Editing a nanobody against the Clostridium Coat F domain

The target is the Coat F domain from Clostridium: MGHKPSAKEELKAALNDVIYAQSLLYEAIDIVEDNDNKQLLQNTLSNVNEALSATKTSTYGFKY

The starting nanobody, numbered sequentially along its chain: EVQLVESGGGVVQPGGSLRLSCAASGFTFSRSFLYWYRQAAGIERELIASITLRGRARYVDSVKGRFTISRDNSENTMYLQMNSLRAEDTGLYYCTAVERLSPYSRGDRNVYWGQGTLVTVSS

Predicted starting complex, target first:
């Protein structure tokens, strides 16, 4: 029998999704050939790293 | 049947070293992103290290320079070398694999967790 996820469970799922997105961006950076495109990916990764930090802080702040 | 089995935990003195292993079976290890998490008593489980398909390693600041994640795709095993251990490193260490099912997948992935191996750093 399943249950409906709590807000904390949804936030933890979001944290895992942001971690996965970061991993995918690093993979893409490792294979990109064009320098301008590499810079675009690095800029995107910077924003994802900020989102990861914010999501971790929120997750650790949730009590339940 | 999918399995992730952590091993190598134990009791060690501050400043000591341990090497954790995560042996995997039942999924495509080489297409998986791999992670180490740890959980201290009374605290939420936290990501501490990750390694991509191509072997790029990343660490949280609290372990950077002391811990090294690595993977051996031929042995379906991930490792965590932990040096200069401190009391605050005490906790249950979990391995996680996120298997990418398709190069075109948007959310098409499987997530697997190990059972954890205990690391105790005490004098």
């Amino acid at each position: 029998m399943g249950h409906k996820p709590s807000a904390k469970e949804e936030l933890k799922a979001a944290l895992n999704d942001v971690i996965y997105a970061q991993s995918l961006l690093y993979e893409a950076i490792d294979i990109v050939e064009d320098n301008d495109n590499k810079q675009l990916l690095q800029n995107t990764l910077s924003n994802v790293n900020e989102a990861l930090s914010a999501t971790k802080t929120s997750t650790y702040g949730f009590k339940y | 049947e999918v399995q992730l089995v952590e091993s190598g935990g134990g009791v060690v003195q501050p400043g000591g070293s341990l090497r954790l292993s995560c042996a995997a079976s039942g999924f495509t290890f080489s297409r998986s992103f791999l992670y180490w998490y740890r959980q201290a008593a009374g605290i939420e489980r936290e990501l501490i290290a990750s390694i991509t398909l191509r072997g790029r390693a990343r660490y949280v600041d609290s372990v950077k320079g002391r811990f090294t994640i690595s993977r051996d795709n031929s042995e379906n095993t991930m490792y965590l070398q932990m040096n200069s251990l401190r009391a605050e490193d005490t906790g249950l260490y979990y391995c996680t694999a996120v298997e990418r099912l398709s190069p075109y997948s948007r959310g098409d992935r499987n997530v697997y967790w190990g059972q954890g191996t205990l690391v105790t750093v005490s004098s």

All structures here, and all judgments of whether an edit helps, harms or preserves binding, are computed rather than measured.

Step 1. Problem: What does R58A do in the binder's CDR2 loop? Solution: Predicted binding is essentially unchanged, and the starting design remains the parent. Alanine rests against target Y26 as arginine does, suggesting that the long, charged side chain adds little here.

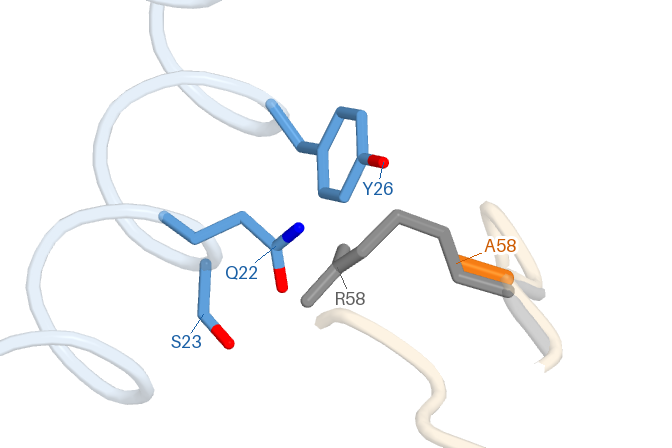
R58A near target Q22, S23 and Y26, with the old side chain gray, the new one orange and target residues blue. In every panel, a dashed line is a polar contact in that particular model; the discussion ignores those that don't recur across predictions.

Step 2. Problem: How does R58Q fare together with G107S in CDR3? Solution: The calculation favors the pair, which becomes the parent. Glutamine keeps the contact with target Y26 and adds a hydrogen bond to it. Binder position 107 has no lasting target contact before or after, though the two edits' effects cannot be separated.

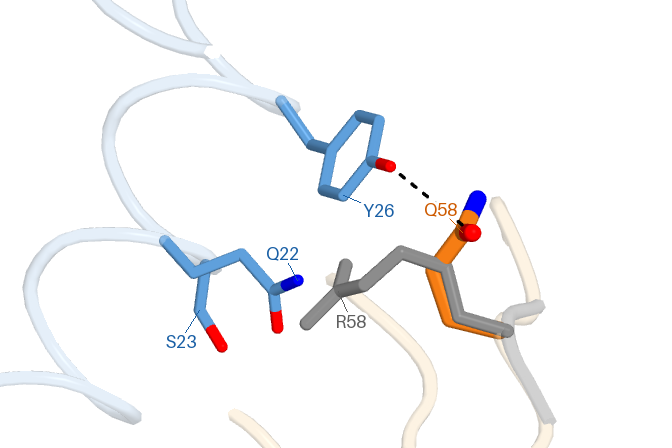
R58Q beside target Q22, S23 and Y26.

Step 3. Problem: What happens with Y35W in CDR1 and R100M in CDR3? Solution: Predicted binding is sharply reduced. In the parent, Y35 lies against target I19 and hydrogen-bonds to target S23, while binder R100 touches target L24. Tryptophan is bulkier and lacks tyrosine's hydroxyl, which may matter, but the variant has no reliable bound structure to inspect.

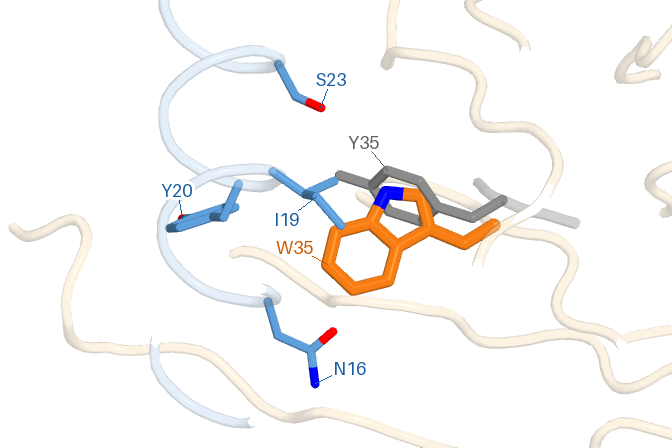
Y35W with target N16, I19, Y20 and S23.

Step 4. Problem: What follows from T52R and L53G, neighbors in CDR2? Solution: The calculation strongly disfavors them. The parent's T52 only grazes target S23, Y26 and E27, and its L53 brushes that same glutamate. The variant cannot be placed with confidence. Arginine might crowd the site, or glycine might loosen the loop.

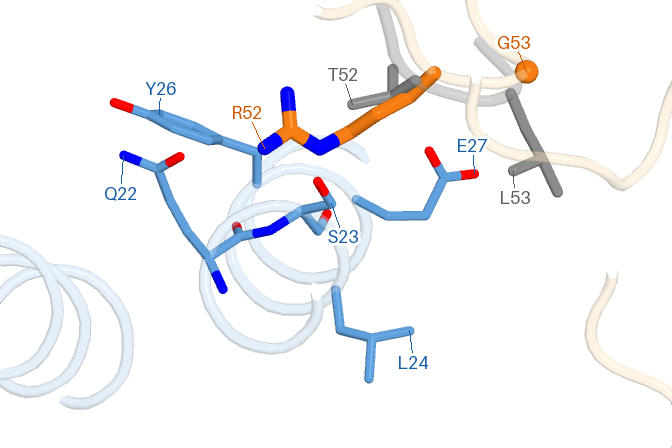
T52R and L53G laid onto the parent's pose, near target S23, Y26 and E27.

Step 5. Problem: How does CDR1 respond to F33V with Y35H? Solution: The modelled interaction gets much weaker. Binder F33 covers target Y20, S23, L24 and E27, while binder Y35 meets target I19 and S23. Shrinking both aromatics plausibly hollows out this patch, although no dependable pose emerges to confirm it.

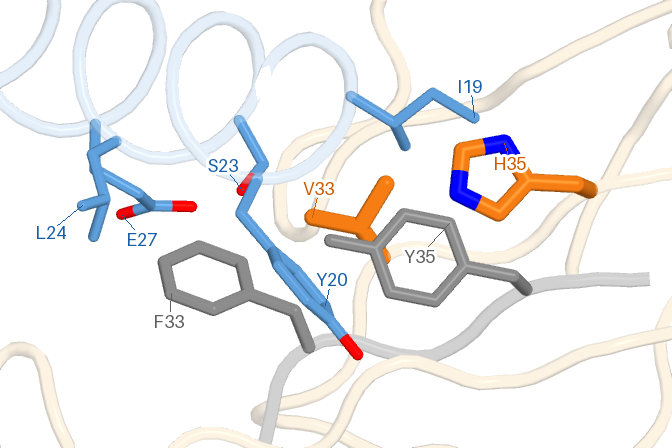
F33V and Y35H with target I19, Y20, S23, L24 and E27.

Step 6. Problem: What if T52R is paired with V98L in CDR3? Solution: Predicted binding falls steeply. Both edits enlarge side chains close to the target: binder V98 touches target Y20, and binder T52 skims target S23, Y26 and E27. The new placement is uncertain. Sharing T52R with step 4 casts suspicion on that edit, without isolating it.

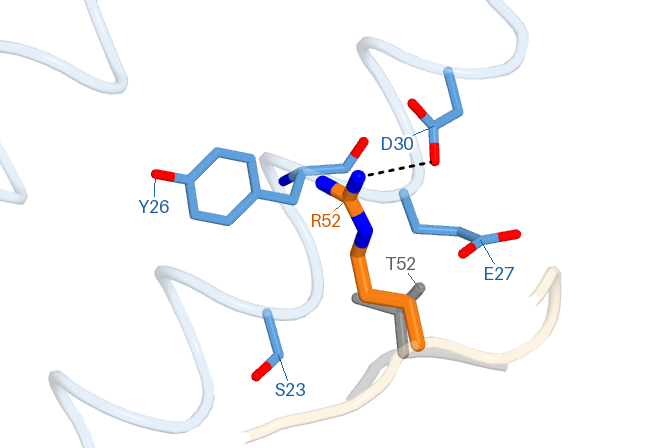
T52R near target S23, Y26, E27 and D30.

Step 7. Problem: What is the effect of R109G in CDR3? Solution: Predicted binding is reduced. Arginine forms a salt bridge with target D17 and leans on target Y20, and glycine does neither. Binder D108 also ends up near target D17, so repulsion between two acids may compound the loss.

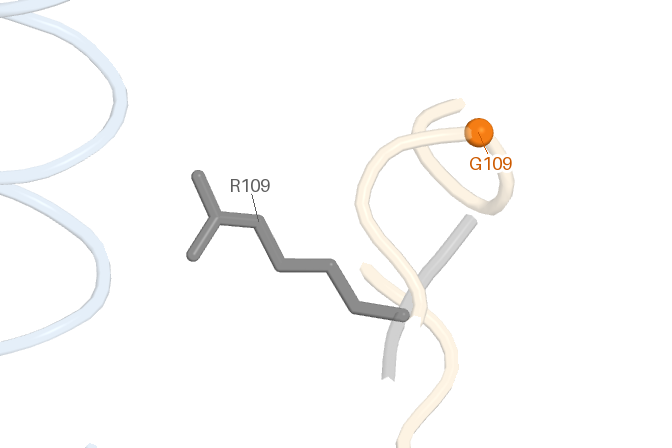
R109G with the parent laid onto the new pose and no target residue close enough to draw.

Step 8. Problem: How does F33V fare alone? Solution: It is disfavored by the calculation. Valine still touches target Y20 and S23 but loses L24 and E27, probably because it lacks the ring's reach. A new hydrogen bond from binder T52 to target E27 does not appear to compensate.

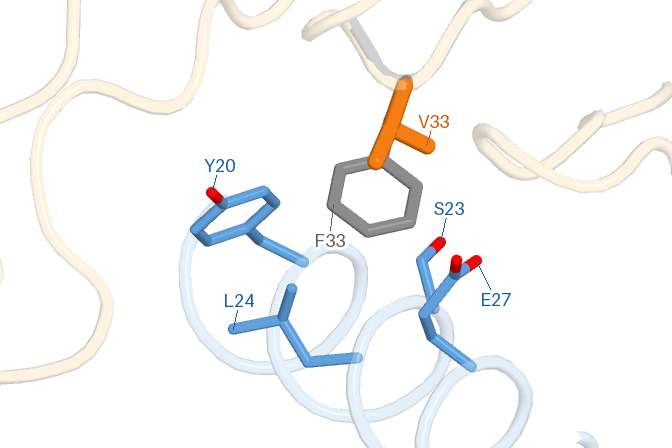
F33V facing target Y20, S23, L24 and E27.

Step 9. Problem: What does Q58I bring to CDR2? Solution: The modelled interaction gets stronger, making this the new parent. Isoleucine gives up the hydrogen bond to target Y26 but stays against it, and a branched hydrocarbon may suit that aromatic ring better. Shifts elsewhere could also contribute. Binder T52 gains a hydrogen bond to target E27, binder L53 settles against that glutamate, and binder R106 gains a backbone hydrogen bond with target Y20, while binder R100 leaves target L24.

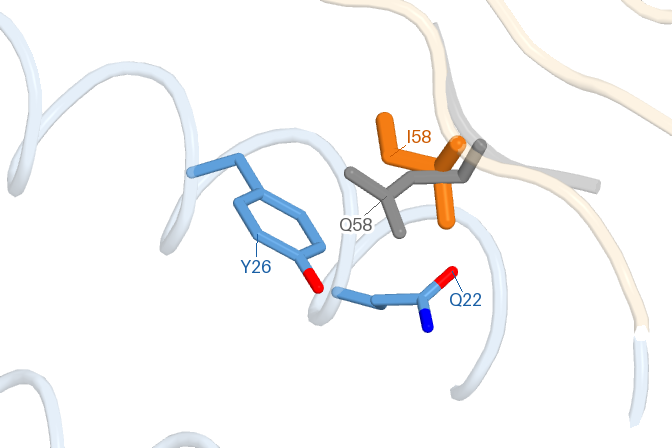
Q58I beside target Q22 and Y26.

Step 10. Problem: What does L53R do in the same loop? Solution: Predicted binding stays about level, so the parent is kept. Arginine retains leucine's packing and backbone hydrogen bond with target E27 and adds a salt bridge. However, binder T52 trades its hydrogen bond to that glutamate for simple contact, and binder R54 stops resting on it. The gains and losses may cancel.

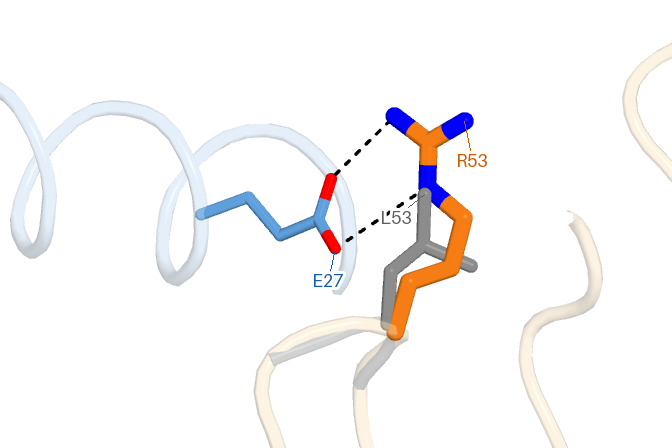
L53R next to target E27.

Step 11. Problem: How does F33I compare with the parent in CDR1? Solution: The modelled interaction weakens. Isoleucine holds on to target Y20 and S23 but misses L24, as valine does. Being hydrophobic seems insufficient here without the breadth of the phenyl ring.

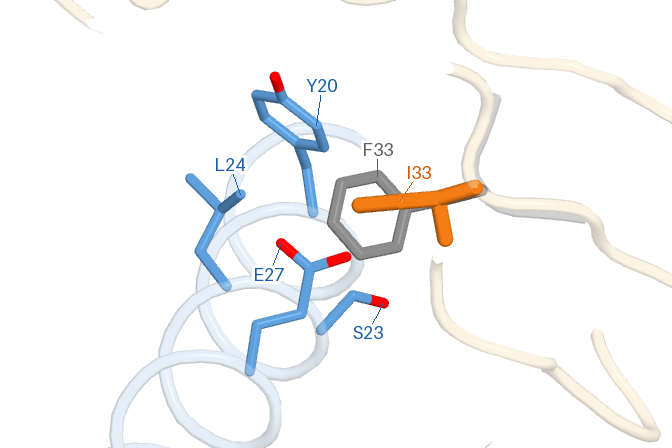
F33I facing target Y20, S23, L24 and E27.

Step 12. Problem: What comes of A57T with I58R in CDR2? Solution: The pair is heavily disfavored by the calculation. Binder position 57 makes no consistent target contact either way. Arginine touches and hydrogen-bonds to target Y26, and contacts are even added at target E27 and L24, so contacts alone do not explain the drop. Losing isoleucine fits step 9, but threonine could also disturb the loop.

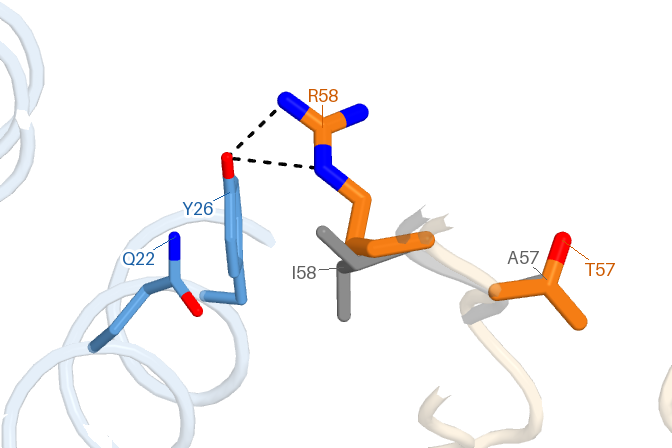
I58R and A57T with target Q22 and Y26.

Step 13. Problem: What about R54W in CDR2 with R106V in CDR3? Solution: Predicted binding declines. Tryptophan stays against target E27 and adds a hydrogen bond to it, but loses target I31. Valine keeps the contact with target L24 but lacks the backbone hydrogen bond with target Y20. Either loss could matter, as could removing two positive charges near an acidic surface.

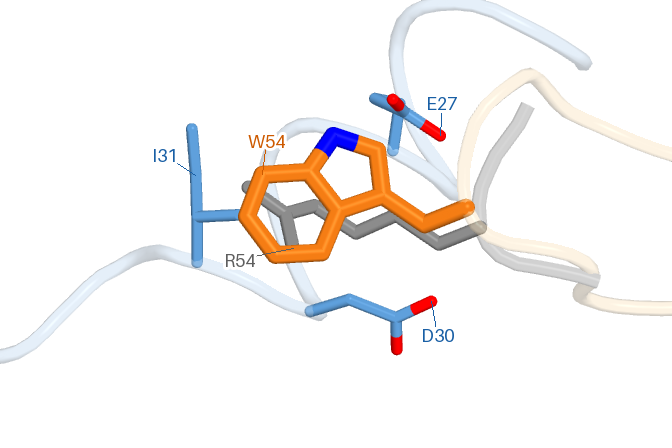
R54W near target E27, D30 and I31.

Step 14. Problem: How does CDR2 respond to R56I? Solution: The calculation disfavors it. Isoleucine touches target Y26 and D30 but cannot reproduce arginine's salt bridge to the aspartate. Binder R54 picks up a bridge to target D30, apparently without making up the difference.

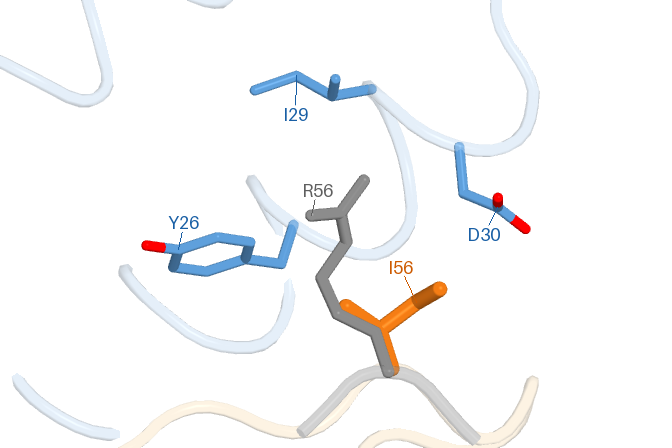
R56I with target Y26, I29 and D30.

Step 15. Problem: What happens when L53R is combined with R106P? Solution: Predicted binding is improved, and both edits pass into the parent. Binder R53 again bridges to target E27, while binder T52 again exchanges its hydrogen bond for packing. Proline preserves the contact with target L24 and the backbone hydrogen bond with target Y20, and now also nestles against that tyrosine. Since L53R alone is neutral, the gain likely comes from proline or the combination, perhaps through added nonpolar contact and a stiffer CDR3.

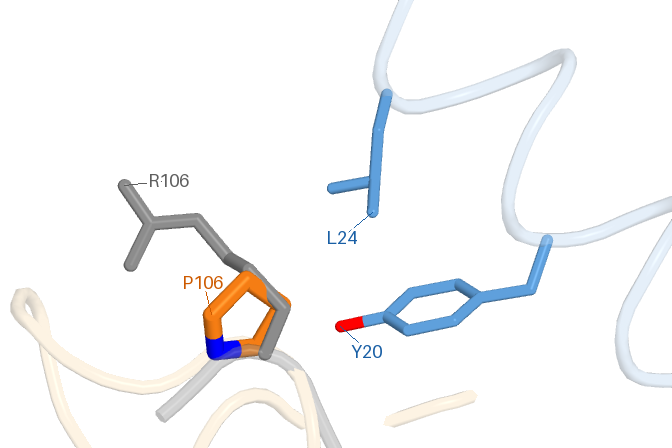
R106P beside target Y20 and L24.

Step 16. Problem: What results from I58L in CDR2 with V98D in CDR3? Solution: The modelled interaction gets far weaker. Leucine still meets target Y26 and aspartate still meets target Y20, but binder P106 no longer lies against the latter. Binder T52 and R53 also lose, respectively, packing and a backbone hydrogen bond with target E27. Burying a charge beside an aromatic ring may be costly, though leucine's different shape could contribute too.

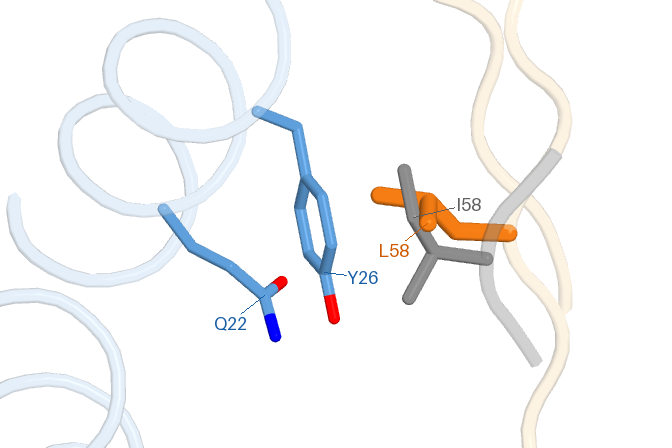
I58L beside target Q22 and Y26.

The best design comes from step 15 and carries L53R, R58I, R106P and G107S relative to the start. Its predicted binding is greatly improved, and its interface is modelled with moderate confidence.

Its sequence is: EVQLVESGGGVVQPGGSLRLSCAASGFTFSRSFLYWYRQAAGIERELIASITRRGRAIYVDSVKGRFTISRDNSENTMYLQMNSLRAEDTGLYYCTAVERLSPYSPSDRNVYWGQGTLVTVSS

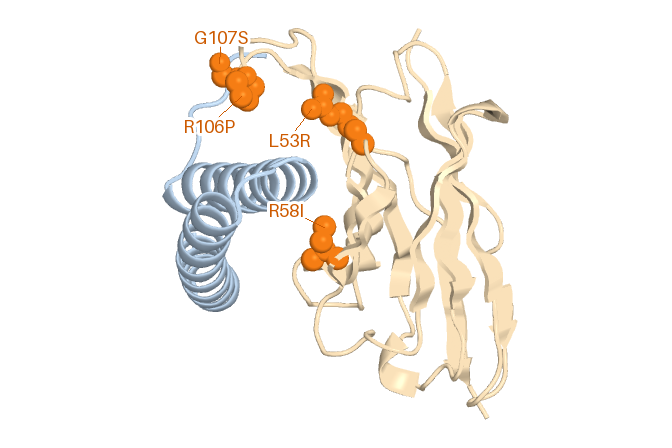
The whole final complex, with the target pale blue, the binder pale orange and side chains that differ from the start as orange spheres.

What does this target want from a binder? The predictions favor aromatic and nonpolar side chains over the middle of its helical face. Binder F33 spans target Y20, S23, L24 and E27, while binder Y35 hydrogen-bonds to target S23 and joins binder L47 in covering target I19. Compact V98 and P106 on the binder meet target Y20, and isoleucine is the preferred choice tried at binder position 58, against target Y26.

Around that patch, the favored model pairs opposite charges: binder R109 with target D17, binder R56 with target D30, and binder R53 with target E27, although the last brings no predicted gain alone. Binder E44 also bridges to target K8 and K12, but no edit tests it.

The predictions argue against smaller aliphatic side chains at binder position 33 and against removing the arginines at 56 and 109. More tentatively, because the evidence comes from paired edits, they discourage replacing the binder's Y35 or V98, or putting arginine at its position 52.